Mutating a minibinder against a Streptomyces carrier domain-containing protein

The target was a carrier domain-containing protein from Streptomyces, possibly just one domain of it: MSSAAQLHTCELLVARLIVRAMGHRGIAAPKPEELVEDAGLRTRDLSLFGLSSLDWIGLATQLEETIGAEIPDHVLISPEDRCVEGWAKAALTAQAAQARAPHRTH

The starting minibinder was: SVWDKPAMNFLEKWLKKRGISIKDATVEVLEETKDYVLLRITSRKTIIHIRLVGLTEEEREDLRAVVEELQ

Here is the predicted structure of the unmutated complex.
Amino acid sequence: MSSAAQLHTCELLVARLIVRAMGHRGIAAPKPEELVEDAGLRTRDLSLFGLSSLDWIGLATQLEETIGAEIPDHVLISPEDRCVEGWAKAALTAQAAQARAPHRTH
Amino acid sequence: SVWDKPAMNFLEKWLKKRGISIKDATVEVLEETKDYVLLRITSRKTIIHIRLVGLTEEEREDLRAVVEELQ
Repeated sequence: MSSAAQLHTCELLVARLIVRAMGHRGIAAPKPEELVEDAGLRTRDLSLFGLSSLDWIGLATQLEETIGAEIPDHVLISPEDRCVEGWAKAALTAQAAQARAPHRTH
Repeated sequence: SVWDKPAMNFLEKWLKKRGISIKDATVEVLEETKDYVLLRITSRKTIIHIRLVGLTEEEREDLRAVVEELQ
């Protein structure tokens, strides 16, 4: 799978989590594919979707559980990274680092 | 139980990754305004401040219940 396809898969994963959280709050949400396809939506600060800081913490926890790796705190803090694209890049980077990093002998 | 609320459970999990067991911590509401709630969480050698924005009234009530339970 190419790097672009891997990023796209991560973007869809993040987008699905966001859409689910919006639905839980009763907020009208685009389809996950639309969040990824539209550059304006893909880079939109998560605060602009009507989600709270508790939602963002929950999304981060669920993303980490799904990918089996920890993502950096800046995706919760930095407005330029606090978006579908920023979280997806962080997730992809975290997965790649885990795949190359420590292993258990035995 | 307040910990059955998904948001509170996720917060607990997130803090545990940072070495903070919220159930064993002192949690103080330093500031609560219409726009945010600022928490100070003190656990062992660690003090962390968390600014929670965009909370609904239900989420604020759940958070207050957690803070009360932990006193």

Nothing was tested at the bench, so every structure and every change in binding here is a prediction.

The first step combined Lys17Ser, Arg18His and Leu52Phe in the binder, and predicted affinity fell sharply. Lys17 and Arg18, in the first helix, had formed salt bridges with the target's Glu64 and Asp73, while Leu52, on the third strand, had rested against target Ser53 and Leu54. Losing the positive charges may have hurt, but the variant could not be placed reliably. The starting design remained the template, the best design so far and the base for further mutations.

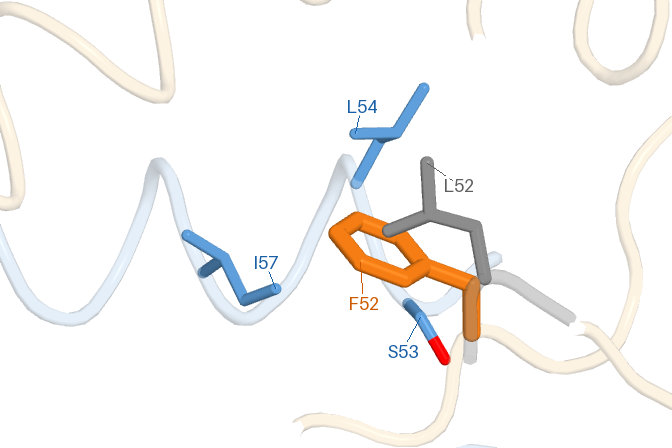
Leu52Phe is shown beside target Ser53, Leu54 and Ile57, with the old side chain gray, the new one orange and target residues blue. These views use one predicted model apiece and draw its polar contacts as dashes; the description keeps to bonds found in a majority of the models.

Step two paired Leu52Phe with Ser21Asp and was favored by the calculation. Phe52 lay against the target's Leu54 and Ile57, although binder Ala7 lost its contact with that leucine. Loop position 21 made no lasting contact before or after, so the larger ring covering a hydrophobic patch seemed the likelier cause, though neither mutation was tried alone. Both entered the template.

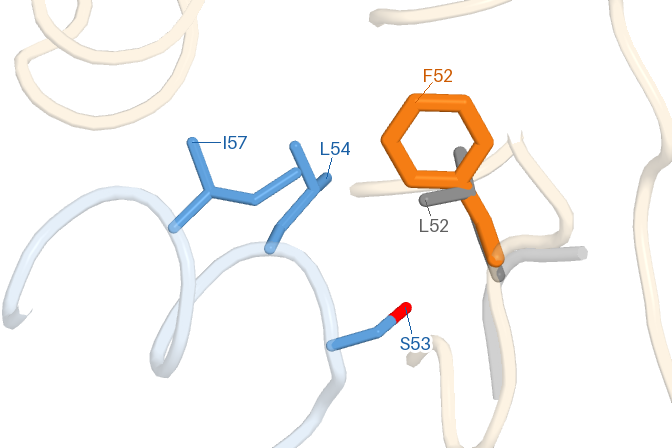
Leu52Phe is shown with target Ser53, Leu54 and Ile57.

Next came Arg18Val, Gly54His and Glu59Ser, together predicted to be strongly deleterious. Arg18 had paired with target Glu64 and Asp73, and Glu59, in the second helix, with target Arg25. Gly54, in a loop, had only grazed target Ser52. No dependable complex emerged, plausibly because salt bridges were removed from both helices.

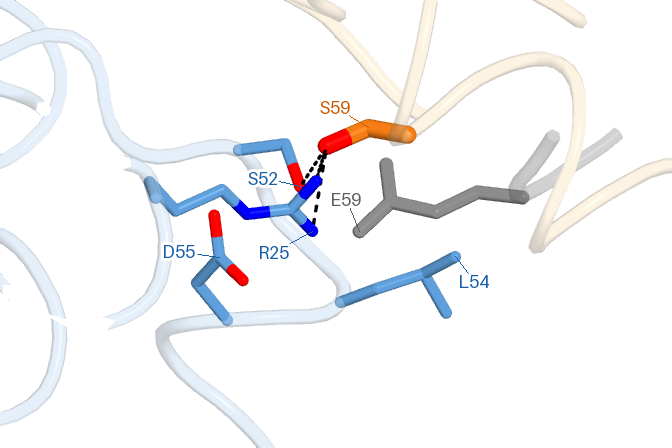
Glu59Ser appears with target Arg25, Ser52, Leu54 and Asp55.

With Phe10Tyr, Lys13Leu and Leu63Tyr, predicted affinity fell steeply. In the first helix, Phe10 had covered target Gly58, Thr61 and Gln62, and Lys13 had paired with target Glu65. Leu63, in the second, had touched target Leu54. The variant's position was uncertain, and the lost charge could not be separated from the added bulk and hydroxyls.

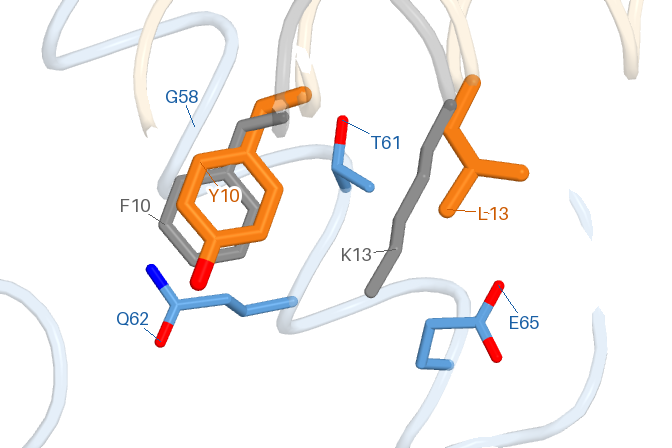
Phe10Tyr and Lys13Leu appear with target Gly58, Thr61, Gln62 and Glu65.

Phe52Ile, made alone, was heavily disfavored by the calculation. The ring had spanned target Leu54 and Ile57, and without it no convincing binding arrangement was found. A shorter side chain branching close to the backbone presumably could not fill the same space.

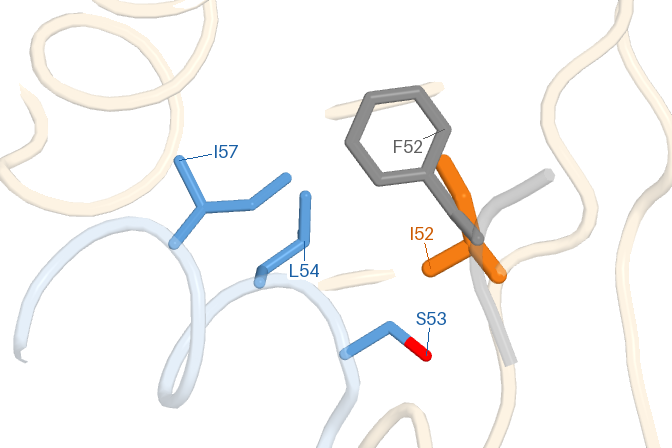
Phe52Ile is shown with target Ser53, Leu54 and Ile57.

Step six introduced Lys17Arg, Ile47Val and Ile50Val, and predicted affinity rose. Arg17 kept the salt bridge to target Glu64 and also reached target Glu70, with which binder Arg18 gained a salt bridge. On the third strand, position 47 still had no lasting contact, and position 50 still just brushed target Ile57. Arginine's longer reach and broad charged group probably suited this acidic patch, though the valines may have contributed. All three were carried forward.

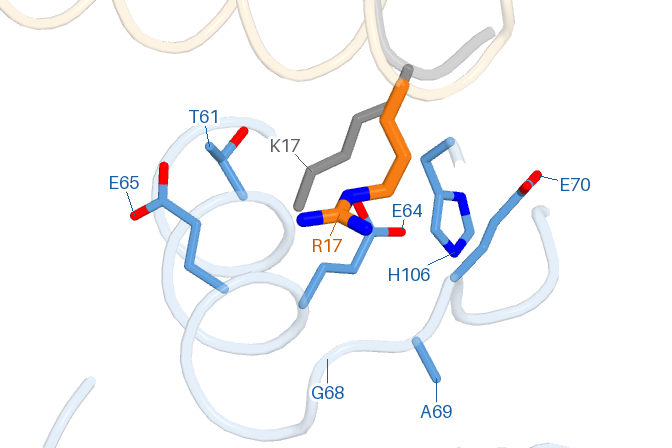
Lys17Arg is shown among target residues including Glu64, Glu65 and Glu70.

The calculation strongly disfavored the next set, Leu55Tyr, Thr56Trp and Glu59Tyr. In the binder's loop, Leu55 had leaned on target Leu54, and Thr56 had skimmed target Arg25. Glu59 had bridged to that arginine and hydrogen-bonded to target Ser52. Crowding by the aromatic rings and loss of the charge were both plausible causes, but there was no reliable structure to check.

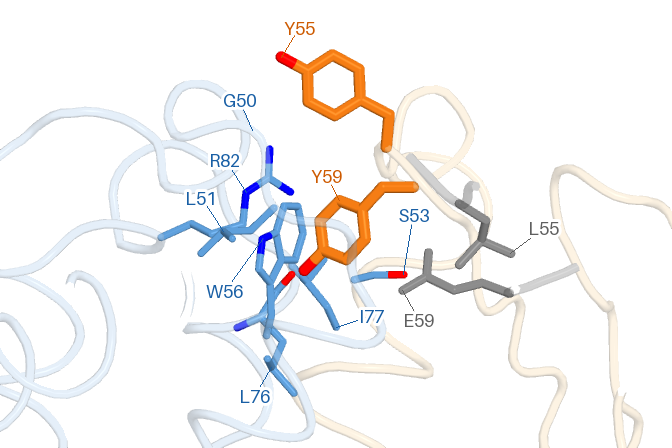
Glu59Tyr and Leu55Tyr are overlaid on the template's pose, with target residues including Ser53, Trp56 and Leu76.

Gly54Asn, on its own, was predicted to be deleterious. The asparagine settled against target Ser52, which glycine had hardly reached, and binder Phe52 gained contact with target Ser53. These added contacts did not explain the result; perhaps the loop needed glycine's backbone freedom.

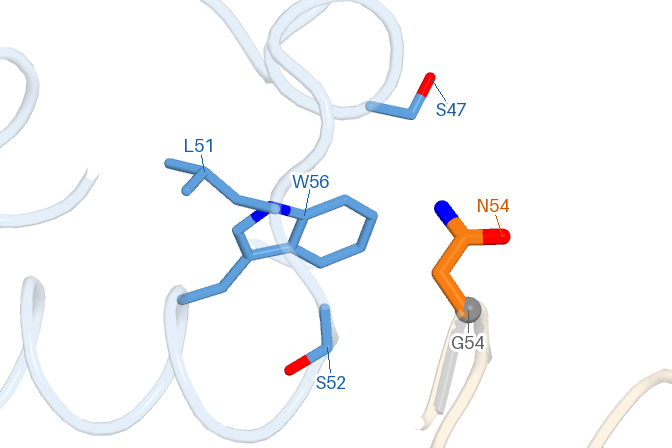
Gly54Asn appears with target Ser47, Leu51, Ser52 and Trp56.

Step nine brought Met8Leu, Lys13Gln and Arg18Tyr, and predicted affinity fell a long way. In the first helix, Leu8 lost methionine's contact with target Leu54, and Gln13 lost the salt bridge to target Glu65. Arg18 had engaged the target's Glu64, Glu70, Asp73 and Ile71 backbone, whereas tyrosine only touched and hydrogen-bonded to Asp73. Binder Arg17 picked up the backbone bond, but Phe10 and Leu11 lost contacts, suggesting a looser grip along the helix.

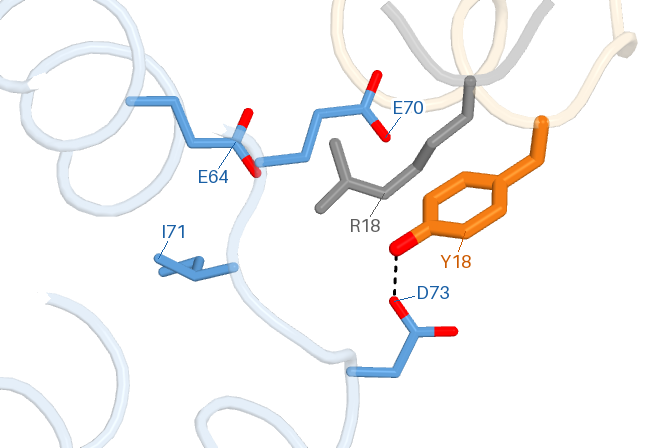
Arg18Tyr is shown with target Glu64, Glu70, Ile71 and Asp73.

The single mutation Leu55Phe was predicted to be highly deleterious. Leucine had nestled against the target's Leu54, while the variant had no trustworthy placement. Hydrophobicity was apparently not enough here, and a rigid ring may have been too bulky.

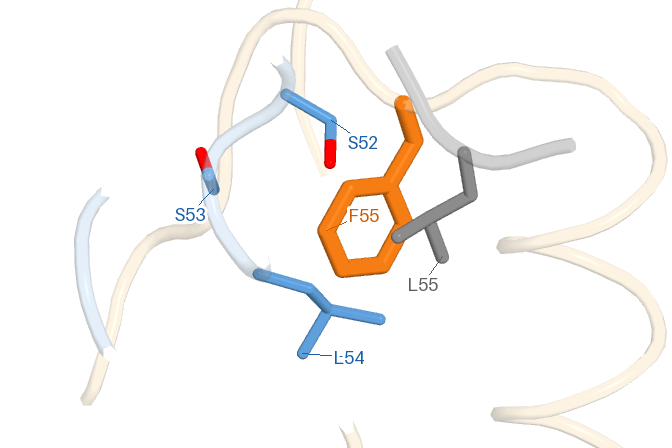
Leu55Phe appears beside target Ser52, Ser53 and Leu54.

Trp14Leu with Arg18Lys produced a large fall in predicted affinity. Trp14, in the first helix, had covered target Ile57 and Leu76. Leucine offers less surface, and lysine keeps arginine's charge but cannot spread hydrogen bonds as widely. Either could have mattered, and the new contacts could not be established.

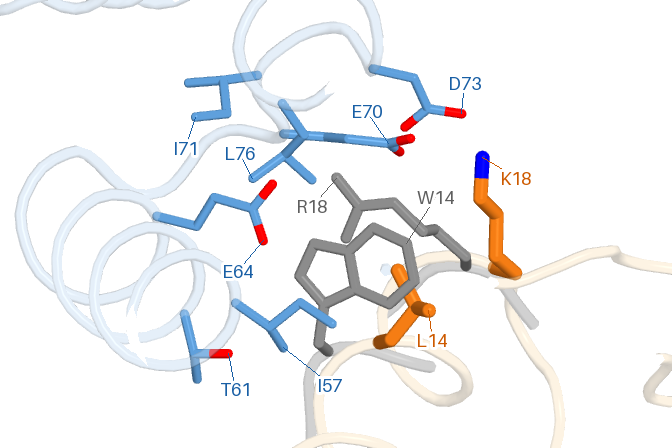
Arg18Lys and Trp14Leu are overlaid on the template's pose, with target residues including Ile57, Glu64, Asp73 and Leu76.

Step twelve, comprising Phe10Tyr, Arg18Asn and Glu59Thr, was strongly disfavored by the calculation. Phe10 had sat against the target helix around Gly58, while Arg18 and Glu59 had each met opposite charges. Short neutral replacements cannot form those salt bridges, which may be why no credible complex formed. The tyrosine's own effect remained unknown.

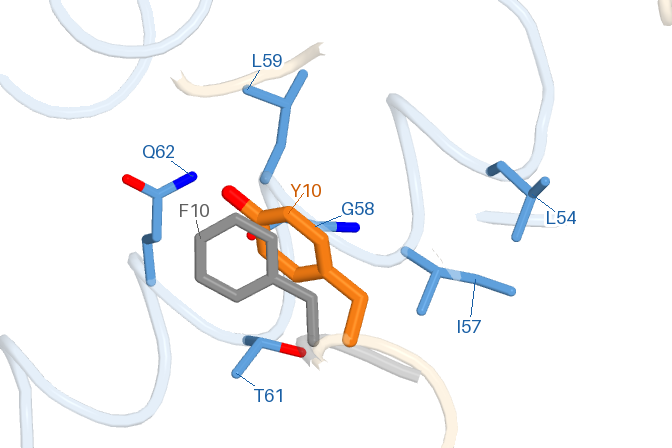
Phe10Tyr is overlaid on the template's pose, with target residues including Gly58, Thr61 and Gln62.

Then came Ile41Phe, which was predicted to be beneficial. Neither side chain at this second-strand position made sustained contact with the target, yet binder Leu11 gained contact with target Leu54, and Phe52 with target Ser53. The effect was probably indirect, perhaps through altered packing within the binder. Phe41 joined the template.

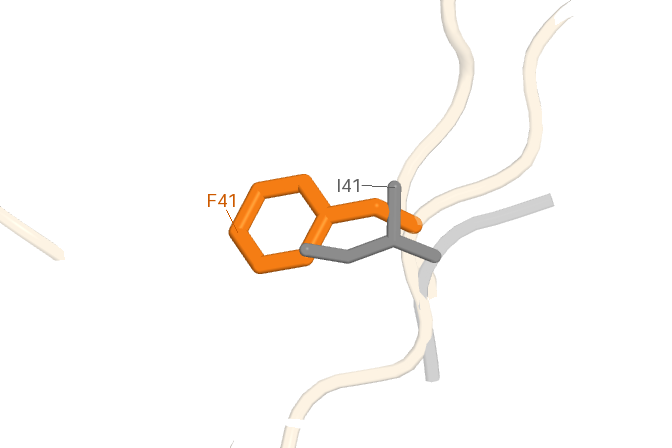
Ile41Phe is shown with no target residue near enough to draw.

When Met8Leu was combined with Leu11Ile, predicted affinity fell. In the first helix, Ile11 retained leucine's contacts with target Leu54 and Ile57, but Leu8 again lost hold of target Leu54. Methionine's longer, flexible chain may have been needed to reach it, although a cost from isoleucine could not be excluded.

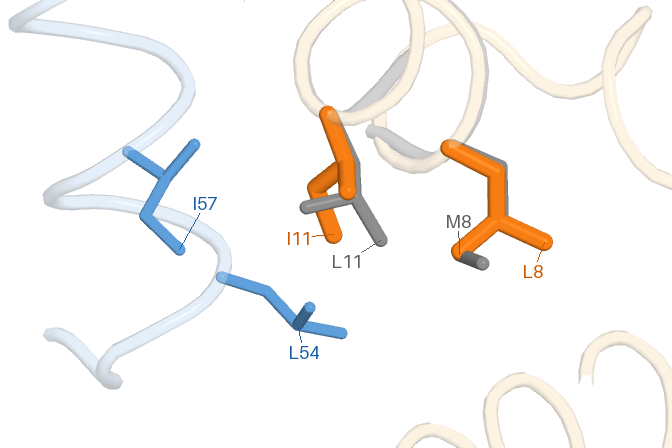
Leu11Ile and Met8Leu appear with target Leu54 and Ile57.

Arg18Ile, Phe52Leu and Val53Met were together heavily disfavored by the calculation. Ile18 gave up the salt bridges and merely grazed target Asp73, and Leu52 fell short of target Ile57. In the loop, Met53 kept the backbone hydrogen bonds to target Ser53 but lost valine's contact with target Trp56. A new bridge from binder Arg17 to target Asp73 apparently could not compensate.

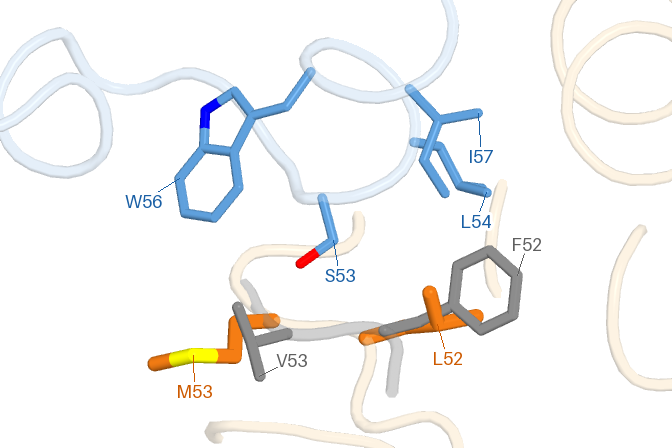
Val53Met and Phe52Leu are shown with target Ser53, Leu54, Trp56 and Ile57.

Step sixteen made Arg17Lys, Arg18Asn and Leu55Thr, a combination predicted to be severely deleterious. The arginines had held the target's acidic patch, and Leu55 had met target Leu54. Less charge and less hydrophobic surface were reasonable explanations, though the variant's docking was too uncertain to confirm them.

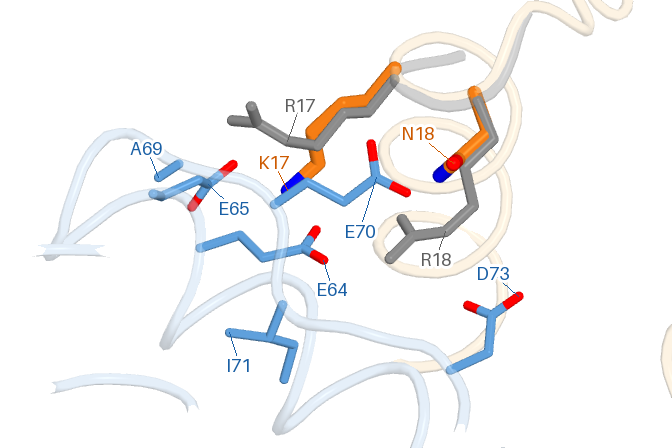
Arg17Lys and Arg18Asn are overlaid on the template's pose, with target residues including Glu64, Glu70 and Asp73.

Arg17Lys and Phe52Leu restored two starting residues, and predicted affinity fell sharply. Lys17 still bridged to target Glu64, but both it and Arg18 lost target Glu70. Leu52 no longer reached target Ile57, and binder Leu11 slipped off target Leu54. This supported the earlier readings of Arg17 and Phe52 without separating their effects.

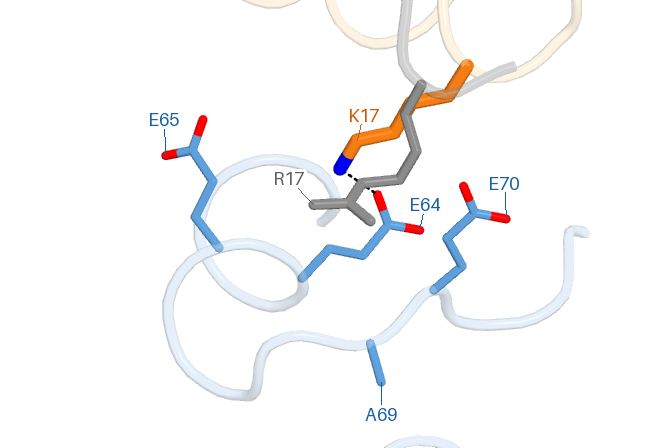
Arg17Lys appears with target Glu64, Glu65, Ala69 and Glu70.

The best design overall was therefore the template from step thirteen, carrying Lys17Arg, Ser21Asp, Ile41Phe, Ile47Val, Ile50Val and Leu52Phe. It was greatly favored over the start by the calculation, and its interface was modelled with confidence.

Its sequence was: SVWDKPAMNFLEKWLKRRGIDIKDATVEVLEETKDYVLLRFTSRKTVIHVRFVGLTEEEREDLRAVVEELQ

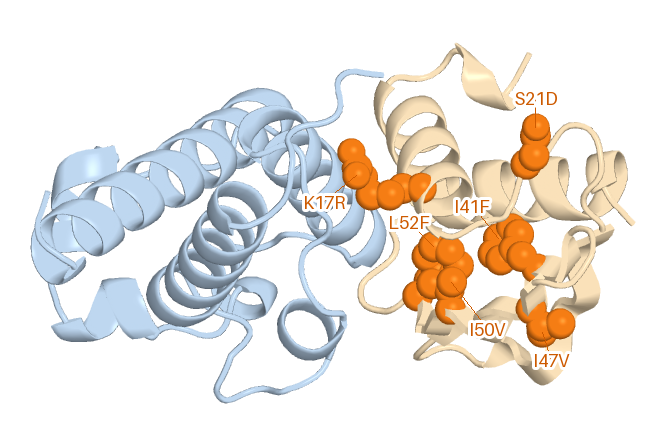
The whole final complex is shown with the target pale blue, the binder pale orange and the side chains that differ from the start as orange spheres.

So what did this target want from a binder? The predictions favored closely fitted hydrophobic side chains around its Leu54 and Ile57, supplied by the binder's Met8, Leu11, Trp14, Phe52 and Leu55. Binder Phe10 covered the helix around target Thr61, and Val53 joined backbone hydrogen bonds at target Ser53 with packing against target Trp56. They also favored complementary charges: arginines at 17 and 18 for the target's Glu64, Glu70 and Asp73, Lys13 for its Glu65, and Glu59 for its Arg25. Away from the interface, they preferred phenylalanine at 41.

The clearest things to avoid, judging from single mutations, were isoleucine at binder position 52, asparagine in place of Gly54, and phenylalanine at 55. Every variant that replaced Arg18 or Glu59 was also strongly disfavored by the calculation, although those mutations always came with others.